Scientist: The target is a DinB family protein from Bacillales, possibly a single domain of it: MSDYIFSQLNFVRNNTLQLASTVDERKSEILLDGFGNHIKWNLGHIYFVQEKFAFHFNGEGMHLPPGFGELYASGTRPEHGADGGFALAEILGLLGGQMTRIESALSARLQEEVKQPYTTSKGLHLSKVNEFLSFCLYHEGMHFEKIKIILRLIEREDSRN

The starting minibinder is: RLSRISERQREEFEALLDAFLEALRENPDRFASLEDEDGNSPATDAASLIVDIEDGLDRGTITPEAFSSKVRQIAEVIAAVLQ

The two are predicted to dock like this:
């Protein structure tokens, strides 16, 4: 039992959702010059990586709509604006329901060794369910900051006009 | 104790912000191609420093030394990409 990791995950997710509540569909799809992705991509990517780290490395199914991974997995990027993407509201709905479902599935299994241990690109070795979930605190925080930066630049440009 | 940021320093920051946005606009592929698999890039580095300065100015918590250091770092990031 570790209620604290889920308190942390919910804290981070609530901050993400609060920031995203100020973003409309148009702003979520603005691809700024010099940036490889936009706000909506970062939101979808947060959801995707949380599913992957919660379930995939332990050989379990991820809860992904059809086509979601092709749009938001690591190494993907938006193609030509809004074409073919998910609606912002749909992505926010997925994010809003995710932590309750993950907590229900994993709260009694935090010390479980996963089937496929993983070493991140920067050398952190992950082998237990709680280690994978703990990494997601960092991962979401990093993408939260990117959303904040992109939004600030969009809103600065809007206020200059 | 906390020193005030002068009007000249604020004007310098606004000019640097304009230069950053212009650099992005004129060199979008150059900046975007430097993004790593986590989405970190010179563009996000510079933008993060800009947000830090803005938040520090709004709260009255940024010292003239920290301000000047961050302004210089932004300029160095832009120059490094464009060299």
């Amino acid at each position: 039992m570790s209620d604290y990791i889920f308190s942390q995950l919910n804290f981070v997710r609530n901050n993400t959702l609060q920031l995203a509540s100020t973003v409309d569909e148009r702003k979520s799809e603005i691809l700024l010059d010099g940036f490889g992705n936009h706000i909506k991509w970062n939101l979808g990517h947060i959801y995707f990586v949380q599913e992957k780290f919660a379930f995939h490395f332990n050989g379990e199914g991820m809860h992904l709509p059809p086509g979601f991974g092709e749009l938001y997995a690591s190494g993907t990027r938006p193609e030509h604006g809004a074409d073919g993407g998910f609606a912002l509201a749909e992505i926010l709905g997925l994010l809003g329901g995710q932590m309750t479902r993950i907590e229900s599935a994993l709260s009694a299994r935090l010390q479980e060794e996963v089937k496929q241990p993983y070493t991140t690109s920067k050398g952190l070795h992950l082998s237990k369910v709680n280690e994978f979930l703990s990494f997601c605190l960092y991962h979401e925080g990093m993408h939260f900051e990117k959303i904040k930066i992109i939004l600030r630049l969009i809103e600065r440009e809007d206020s200059r006009n | 104790r906390l020193s005030r940021i002068s009007e000249r320093q604020r004007e310098e920051f606004e000019a640097l912000l304009d230069a950053f946005l212009e650099a992005l606009r004129e060199n979008p592929d150059r900046f975007a191609s430097l993004e790593d698999e986590d989405g970190n890039s010179p563009a996000t580095d510079a933008a993060s420093l800009i947000v830090d300065i803005e938040d520090g100015l709004d709260r009255g918590t940024i010292t003239p030394e920290a301000f000047s250091s961050k302004v210089r770092q932004i300029a160095e990031v832009i120059a490094a990409v464009l060299q």

Colleague: All the structures here are computed, and every effect on binding is a model's judgment of the interface rather than a measurement.

Scientist: What happens with Arg25→Phe and Glu35→Trp in the binder?

Colleague: That variant is a much poorer predicted binder than the start. Arg25, in helix 1, only grazes target Asp33, while Glu35, in a loop, brushes target Gly36 and Asn37. With aromatic rings replacing both charges, the binder has no reliable placement, so the contacts cannot say which replacement hurts. The start stays.

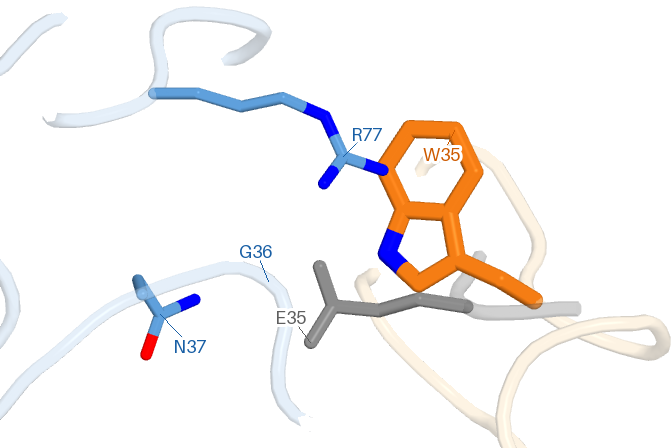
Glu35→Trp near target Gly36, Asn37 and Arg77, with the old side chain gray, the new one orange and target residues blue. Throughout, dashed lines are the polar contacts of just the one model drawn; some don't hold up in repeat predictions, and the text doesn't count them.

Scientist: How about Leu21→Phe with Asp38→Val?

Colleague: It is a poorer predicted binder, so neither is kept. In helix 1, Phe21 rests against target Leu153 and Arg156, where leucine hardly reached Leu153. In the loop, Val38 still meets target Met142 but lacks the aspartate's backbone hydrogen bond to target Lys146. Binder Asn40 loses its bond to that lysine too. The extra packing may not repay a disturbed loop.

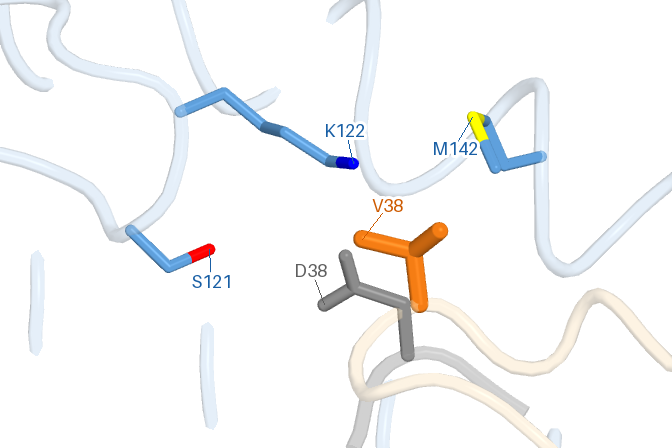
Asp38→Val beside target Ser121, Lys122 and Met142.

Scientist: And Asp38→His with Ser48→Ala?

Colleague: This also gives a poorer predicted binder than the start, which we retain. His38 trades target Met142 and Lys146 for a hydrogen bond to Ser121 and contact with Lys122. Binder Asn40 again releases Lys146, although the backbone of binder Gly39 picks it up. Position 48, in helix 3, only skims target Ile149 either way, making the rearranged loop the likelier cause.

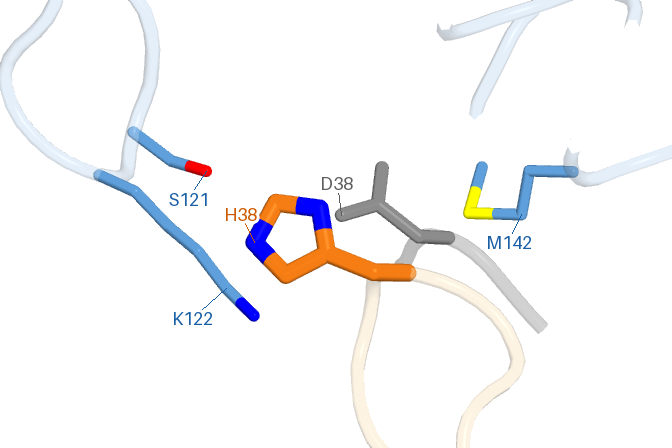
Asp38→His with target Ser121, Lys122 and Met142.

Scientist: What does Asp38→Gly do alongside Asp55→Tyr?

Colleague: The result is a far poorer predicted binder, and both are dropped. Asp55, in helix 3, forms salt bridges with target Lys148 and Arg152, which tyrosine cannot make. Glycine removes the side chain lying against target Met142 and may loosen the loop. The model finds no convincing arrangement for the complex, and either replacement could be responsible.

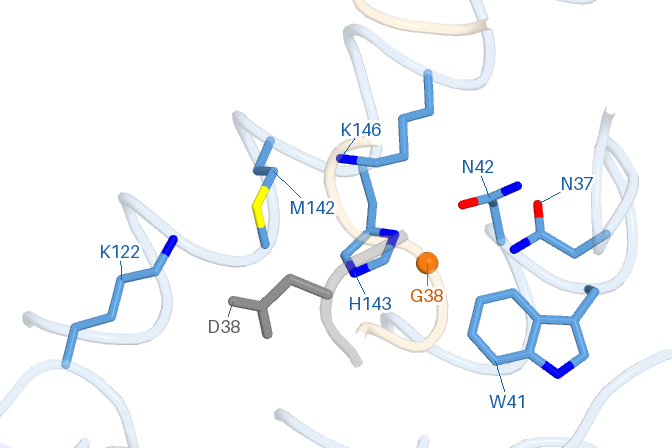
Asp38→Gly, with the variant laid onto the earlier design's pose, among target residues including Met142, His143 and Lys146.

Scientist: Suppose we make Leu21→Ile and Leu24→Ile.

Colleague: We get a much poorer predicted binder and stay with the start. Both sit in helix 1, with Leu21 just reaching target Leu153 and Leu24 leaning on target Asp33. Isoleucine branches closer to the backbone, which can upset packing despite its similar size. That remains a guess, as the variant has no trustworthy docked position.

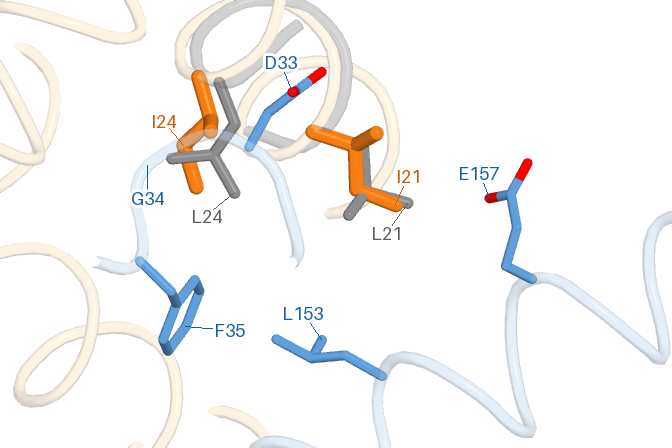
Leu21→Ile and Leu24→Ile near target Asp33, Gly34, Phe35, Leu153 and Glu157.

Scientist: What about Phe31→Trp and Glu54→Asp?

Colleague: Together they make a better predicted binder, which becomes the best design so far. Trp31, in helix 2, covers target Gly34 as phenylalanine did, and glycine's lack of a side chain leaves room for a broad ring. Asp54, in helix 3, keeps the salt bridges to target Arg152 and Arg156 with a shorter, less flexible side chain. Binder Glu14 and Leu17 also gain contact with target Arg160. A snugger fit is plausible, but neither replacement can take the credit alone.

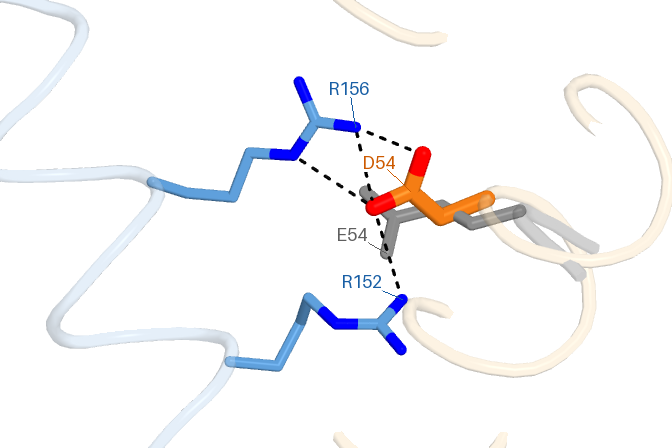
Glu54→Asp with target Arg152 and Arg156.

Scientist: Building on that, what comes of Leu17→Tyr and Thr44→Val?

Colleague: A better predicted binder again, and both carry forward. In helix 1, Tyr17 keeps leucine's contacts with target Arg156 and Arg160, and adds packing and a hydrogen bond to target Glu157. Tyrosine suits such a charged patch, offering a flat face and a polar tip. In helix 3, Val44 swaps a hydroxyl for a methyl against target Phe35 and also reaches Lys146. These gains seem to outweigh the salt bridges lost by binder Glu14 and Arg25.

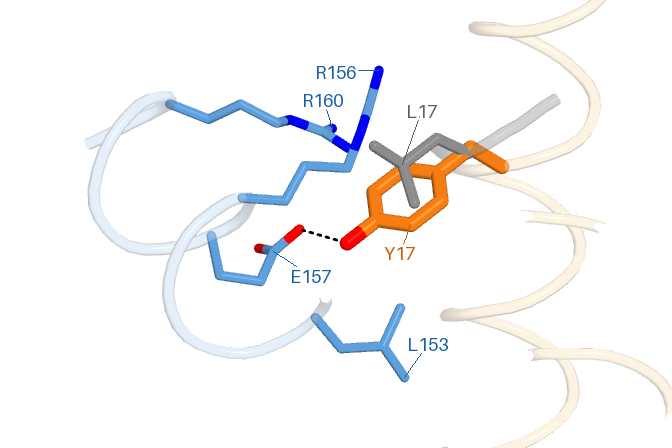
Leu17→Tyr beside target Leu153, Arg156, Glu157 and Arg160.

Scientist: How does Leu24→Glu fare with Ala43→Ile?

Colleague: Against the best design so far, it is a far poorer predicted binder and is set aside. Glu24 puts a negative charge near target Asp33, where leucine simply packed, so repulsion is likely. In helix 3, Ala43 sat against target Phe35, whereas the bulkier isoleucine merely grazes Gly34. Binder Pro28 and Ala32 also lose their holds on this target loop.

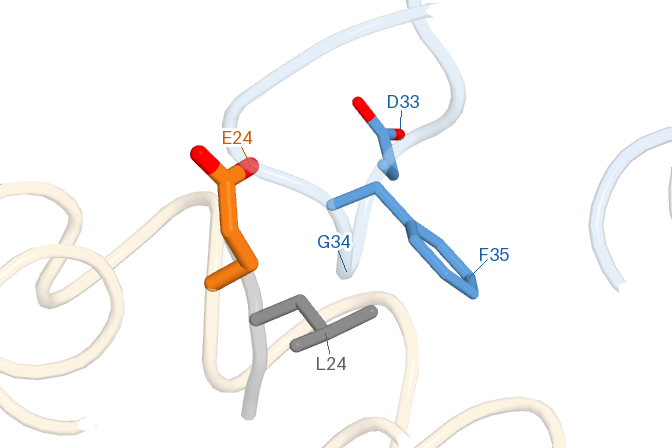
Leu24→Glu near target Asp33, Gly34 and Phe35, with the old binder laid onto the new pose.

Scientist: And Glu14→Gln with Asp38→Thr?

Colleague: That is about as good a predicted binder as the best design so far, which stays. Gln14, in helix 1, gives up a salt bridge to target Arg156, but binder Arg10 also moves away from that like charge, perhaps compensating. Asp38 touches the target only lightly in this background, and threonine likewise just brushes target Met142.

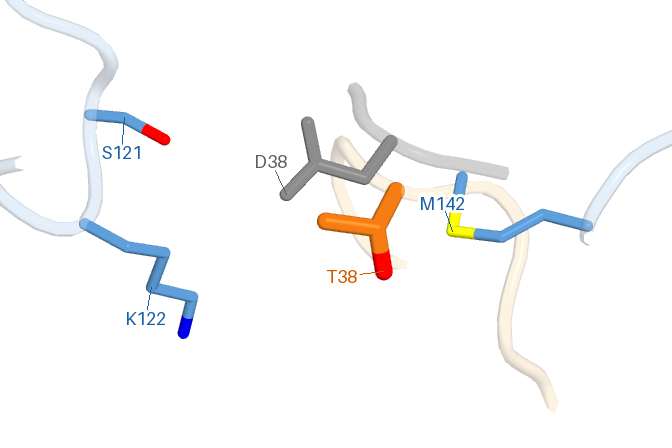
Asp38→Thr near target Ser121, Lys122 and Met142.

Scientist: What if we pair Leu24→Phe with Asp38→Ser?

Colleague: The variant is a poorer predicted binder and goes no further. Phe24 lies against target Asp33 as leucine did, and Ser38 stays in faint contact with target Met142 and His143. So little changes that the contacts don't explain the decline.

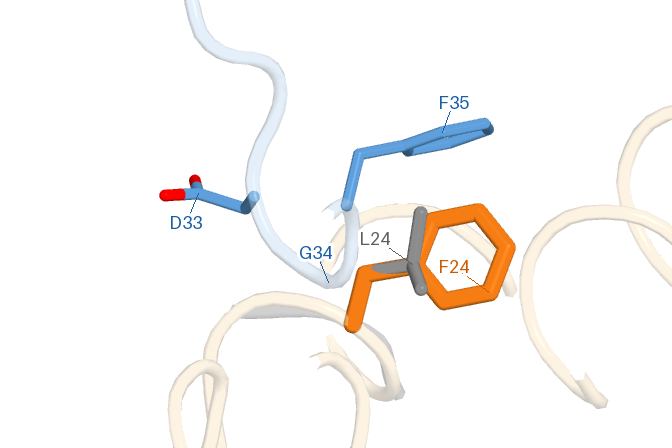
Leu24→Phe beside target Asp33, Gly34 and Phe35.

Scientist: What is the outcome for Leu21→Ile with Ala32→Ile?

Colleague: It is a better predicted binder and takes over as the best design so far. In helix 2, Ala32 offered a backbone hydrogen bond to target Gly34. Ile32 spreads along target Gly34, Phe35 and Gly36, and its backbone bonds to target Arg77. Binder Arg25 and Glu35 gain salt bridges to target Glu157 and Arg77, respectively. Ile21, like the leucine, hardly meets the target, so better coverage of the loop is the likelier reason, though the replacements aren't separated.

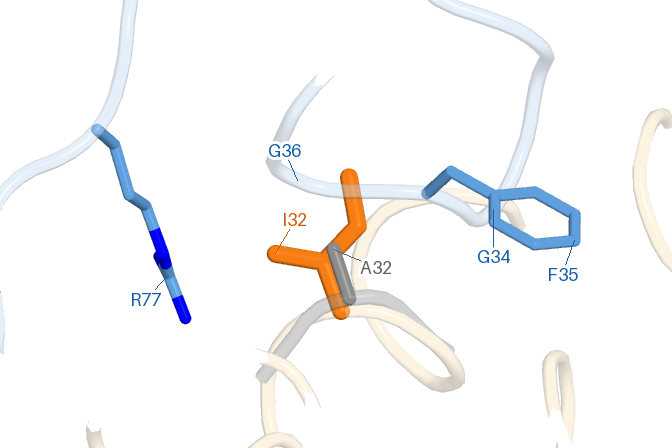
Ala32→Ile along target Gly34, Phe35, Gly36 and Arg77.

Scientist: From there, how do Arg25→Glu and Ala43→Leu do?

Colleague: They yield a poorer predicted binder, so we keep arginine and alanine. Arg25 rests on target Asp33 and pairs with target Glu157. Reversing its charge breaks that pair and sets acid beside acid. Leu43 adds target Gly34 to its Phe35 contact, but binder Ile32 loses its bond to target Arg77. Repulsion and crowding could both contribute.

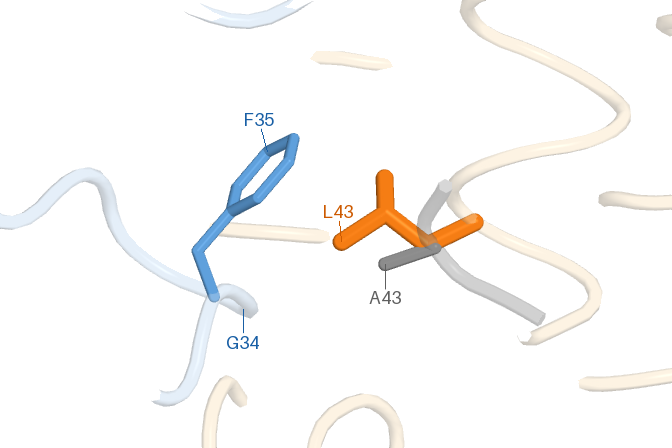
Ala43→Leu next to target Gly34 and Phe35.

Scientist: What about Ile32→Val and Val44→Tyr?

Colleague: This is neither a better nor a poorer predicted binder, and the best design so far stands. Val32 preserves the contacts along target Gly34 to Gly36 and the bond to Arg77. Tyr44 reaches beyond target Phe35 to Lys146, Ile149 and Ile150, and hydrogen bonds to target Asn37. There appears to be room for a ring, yet the added contacts bring no net gain.

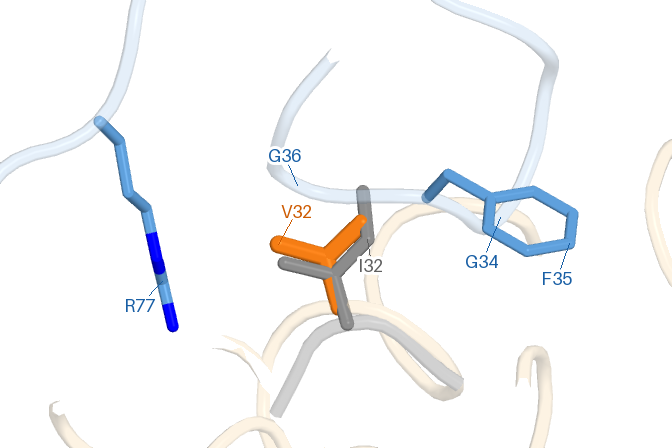
Ile32→Val with target Gly34, Phe35, Gly36 and Arg77.

Scientist: And Tyr17→Gly combined with Ile32→Gln?

Colleague: That produces a much poorer predicted binder, and neither is adopted. Gly17 barely reaches target Arg156, giving up tyrosine's packing and its bond to target Glu157. Glycine also tends to destabilize helices. Gln32 still covers the target loop, though without the bond to Arg77. Losing the ring is probably the larger cost.

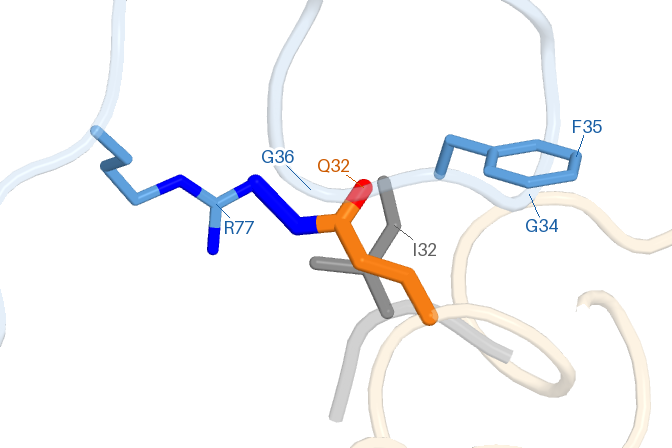
Ile32→Gln beside target Gly34, Phe35, Gly36 and Arg77.

Scientist: How does Glu14→Arg with Asn40→Tyr compare?

Colleague: As a predicted binder it is roughly level with the best design so far, which remains. Arg14 forfeits the salt bridge to target Arg156 and finds no lasting partner. In the binder's loop, Tyr40 exchanges a hydrogen bond with target Lys146 for packing on Lys146 and Met142, plus a bond to the Met142 backbone. The effects may cancel, or both may be small.

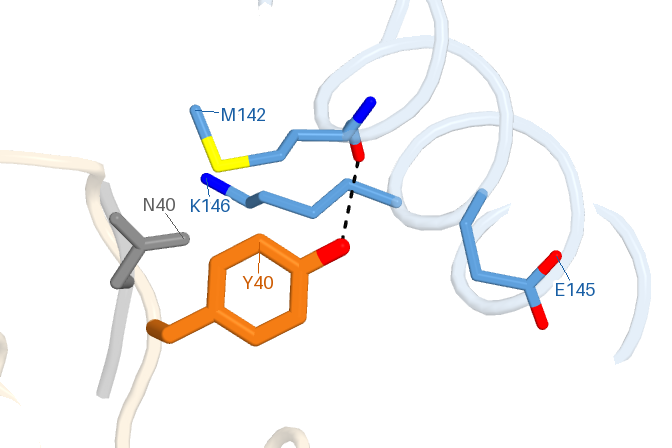
Asn40→Tyr near target Met142, Glu145 and Lys146.

Scientist: What happens with Ile32→Lys and Glu37→Gln?

Colleague: It makes a comparable predicted binder, so it isn't carried forward. Lys32 covers target Gly34 to Gly36, presumably with its hydrocarbon stem, and retains the backbone bond to Arg77. Gln37, in the binder's loop, loses glutamate's contacts with target Ser74 and Gly75, which suggests they are dispensable here.

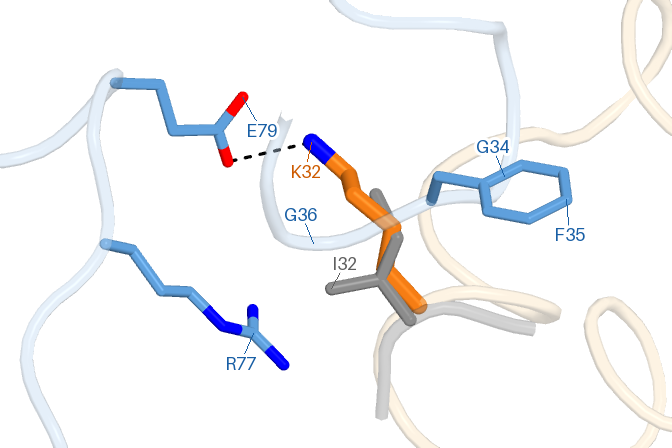
Ile32→Lys among target Gly34, Phe35, Gly36, Arg77 and Glu79.

Scientist: Which design comes out best overall?

Colleague: The one carrying Leu17→Tyr, Leu21→Ile, Phe31→Trp, Ala32→Ile, Thr44→Val and Glu54→Asp. It is a far better predicted binder than the start, with a confidently modelled interface: RLSRISERQREEFEALYDAFIEALRENPDRWISLEDEDGNSPAVDAASLIVDIDDGLDRGTITPEAFSSKVRQIAEVIAAVLQ

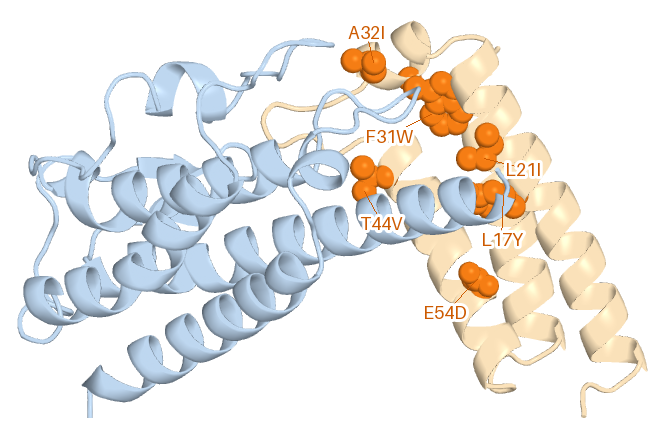
The whole final complex, with the target pale blue, the binder pale orange and side chains that differ from the start as orange spheres.

Scientist: So what does this target want from a binder?

Colleague: The predictions favor nonpolar cover over the target loop from Asp33 to Gly36, supplied by binder Leu24, Pro28, Trp31, Ile32, Ala43 and Val44. Position 32 seems to benefit from more bulk than alanine, with valine and lysine also tolerated. Along the target helix bearing Arg152, Arg156, Glu157 and Arg160, they favor tyrosine at binder position 17, acids at 18, 54 and 55, and arginine at 25. Binder Asp38 and Asn40 hold target Met142 and Lys146, although variants with Thr38 or Tyr40 keep pace.

Since the replacements come in pairs, the cautions are inferences. The predictions argue against acids near target Asp33, larger side chains at binder position 43, glycine at 17 or 38, and replacing Leu24. Extra contacts alone do not guarantee a better predicted binder.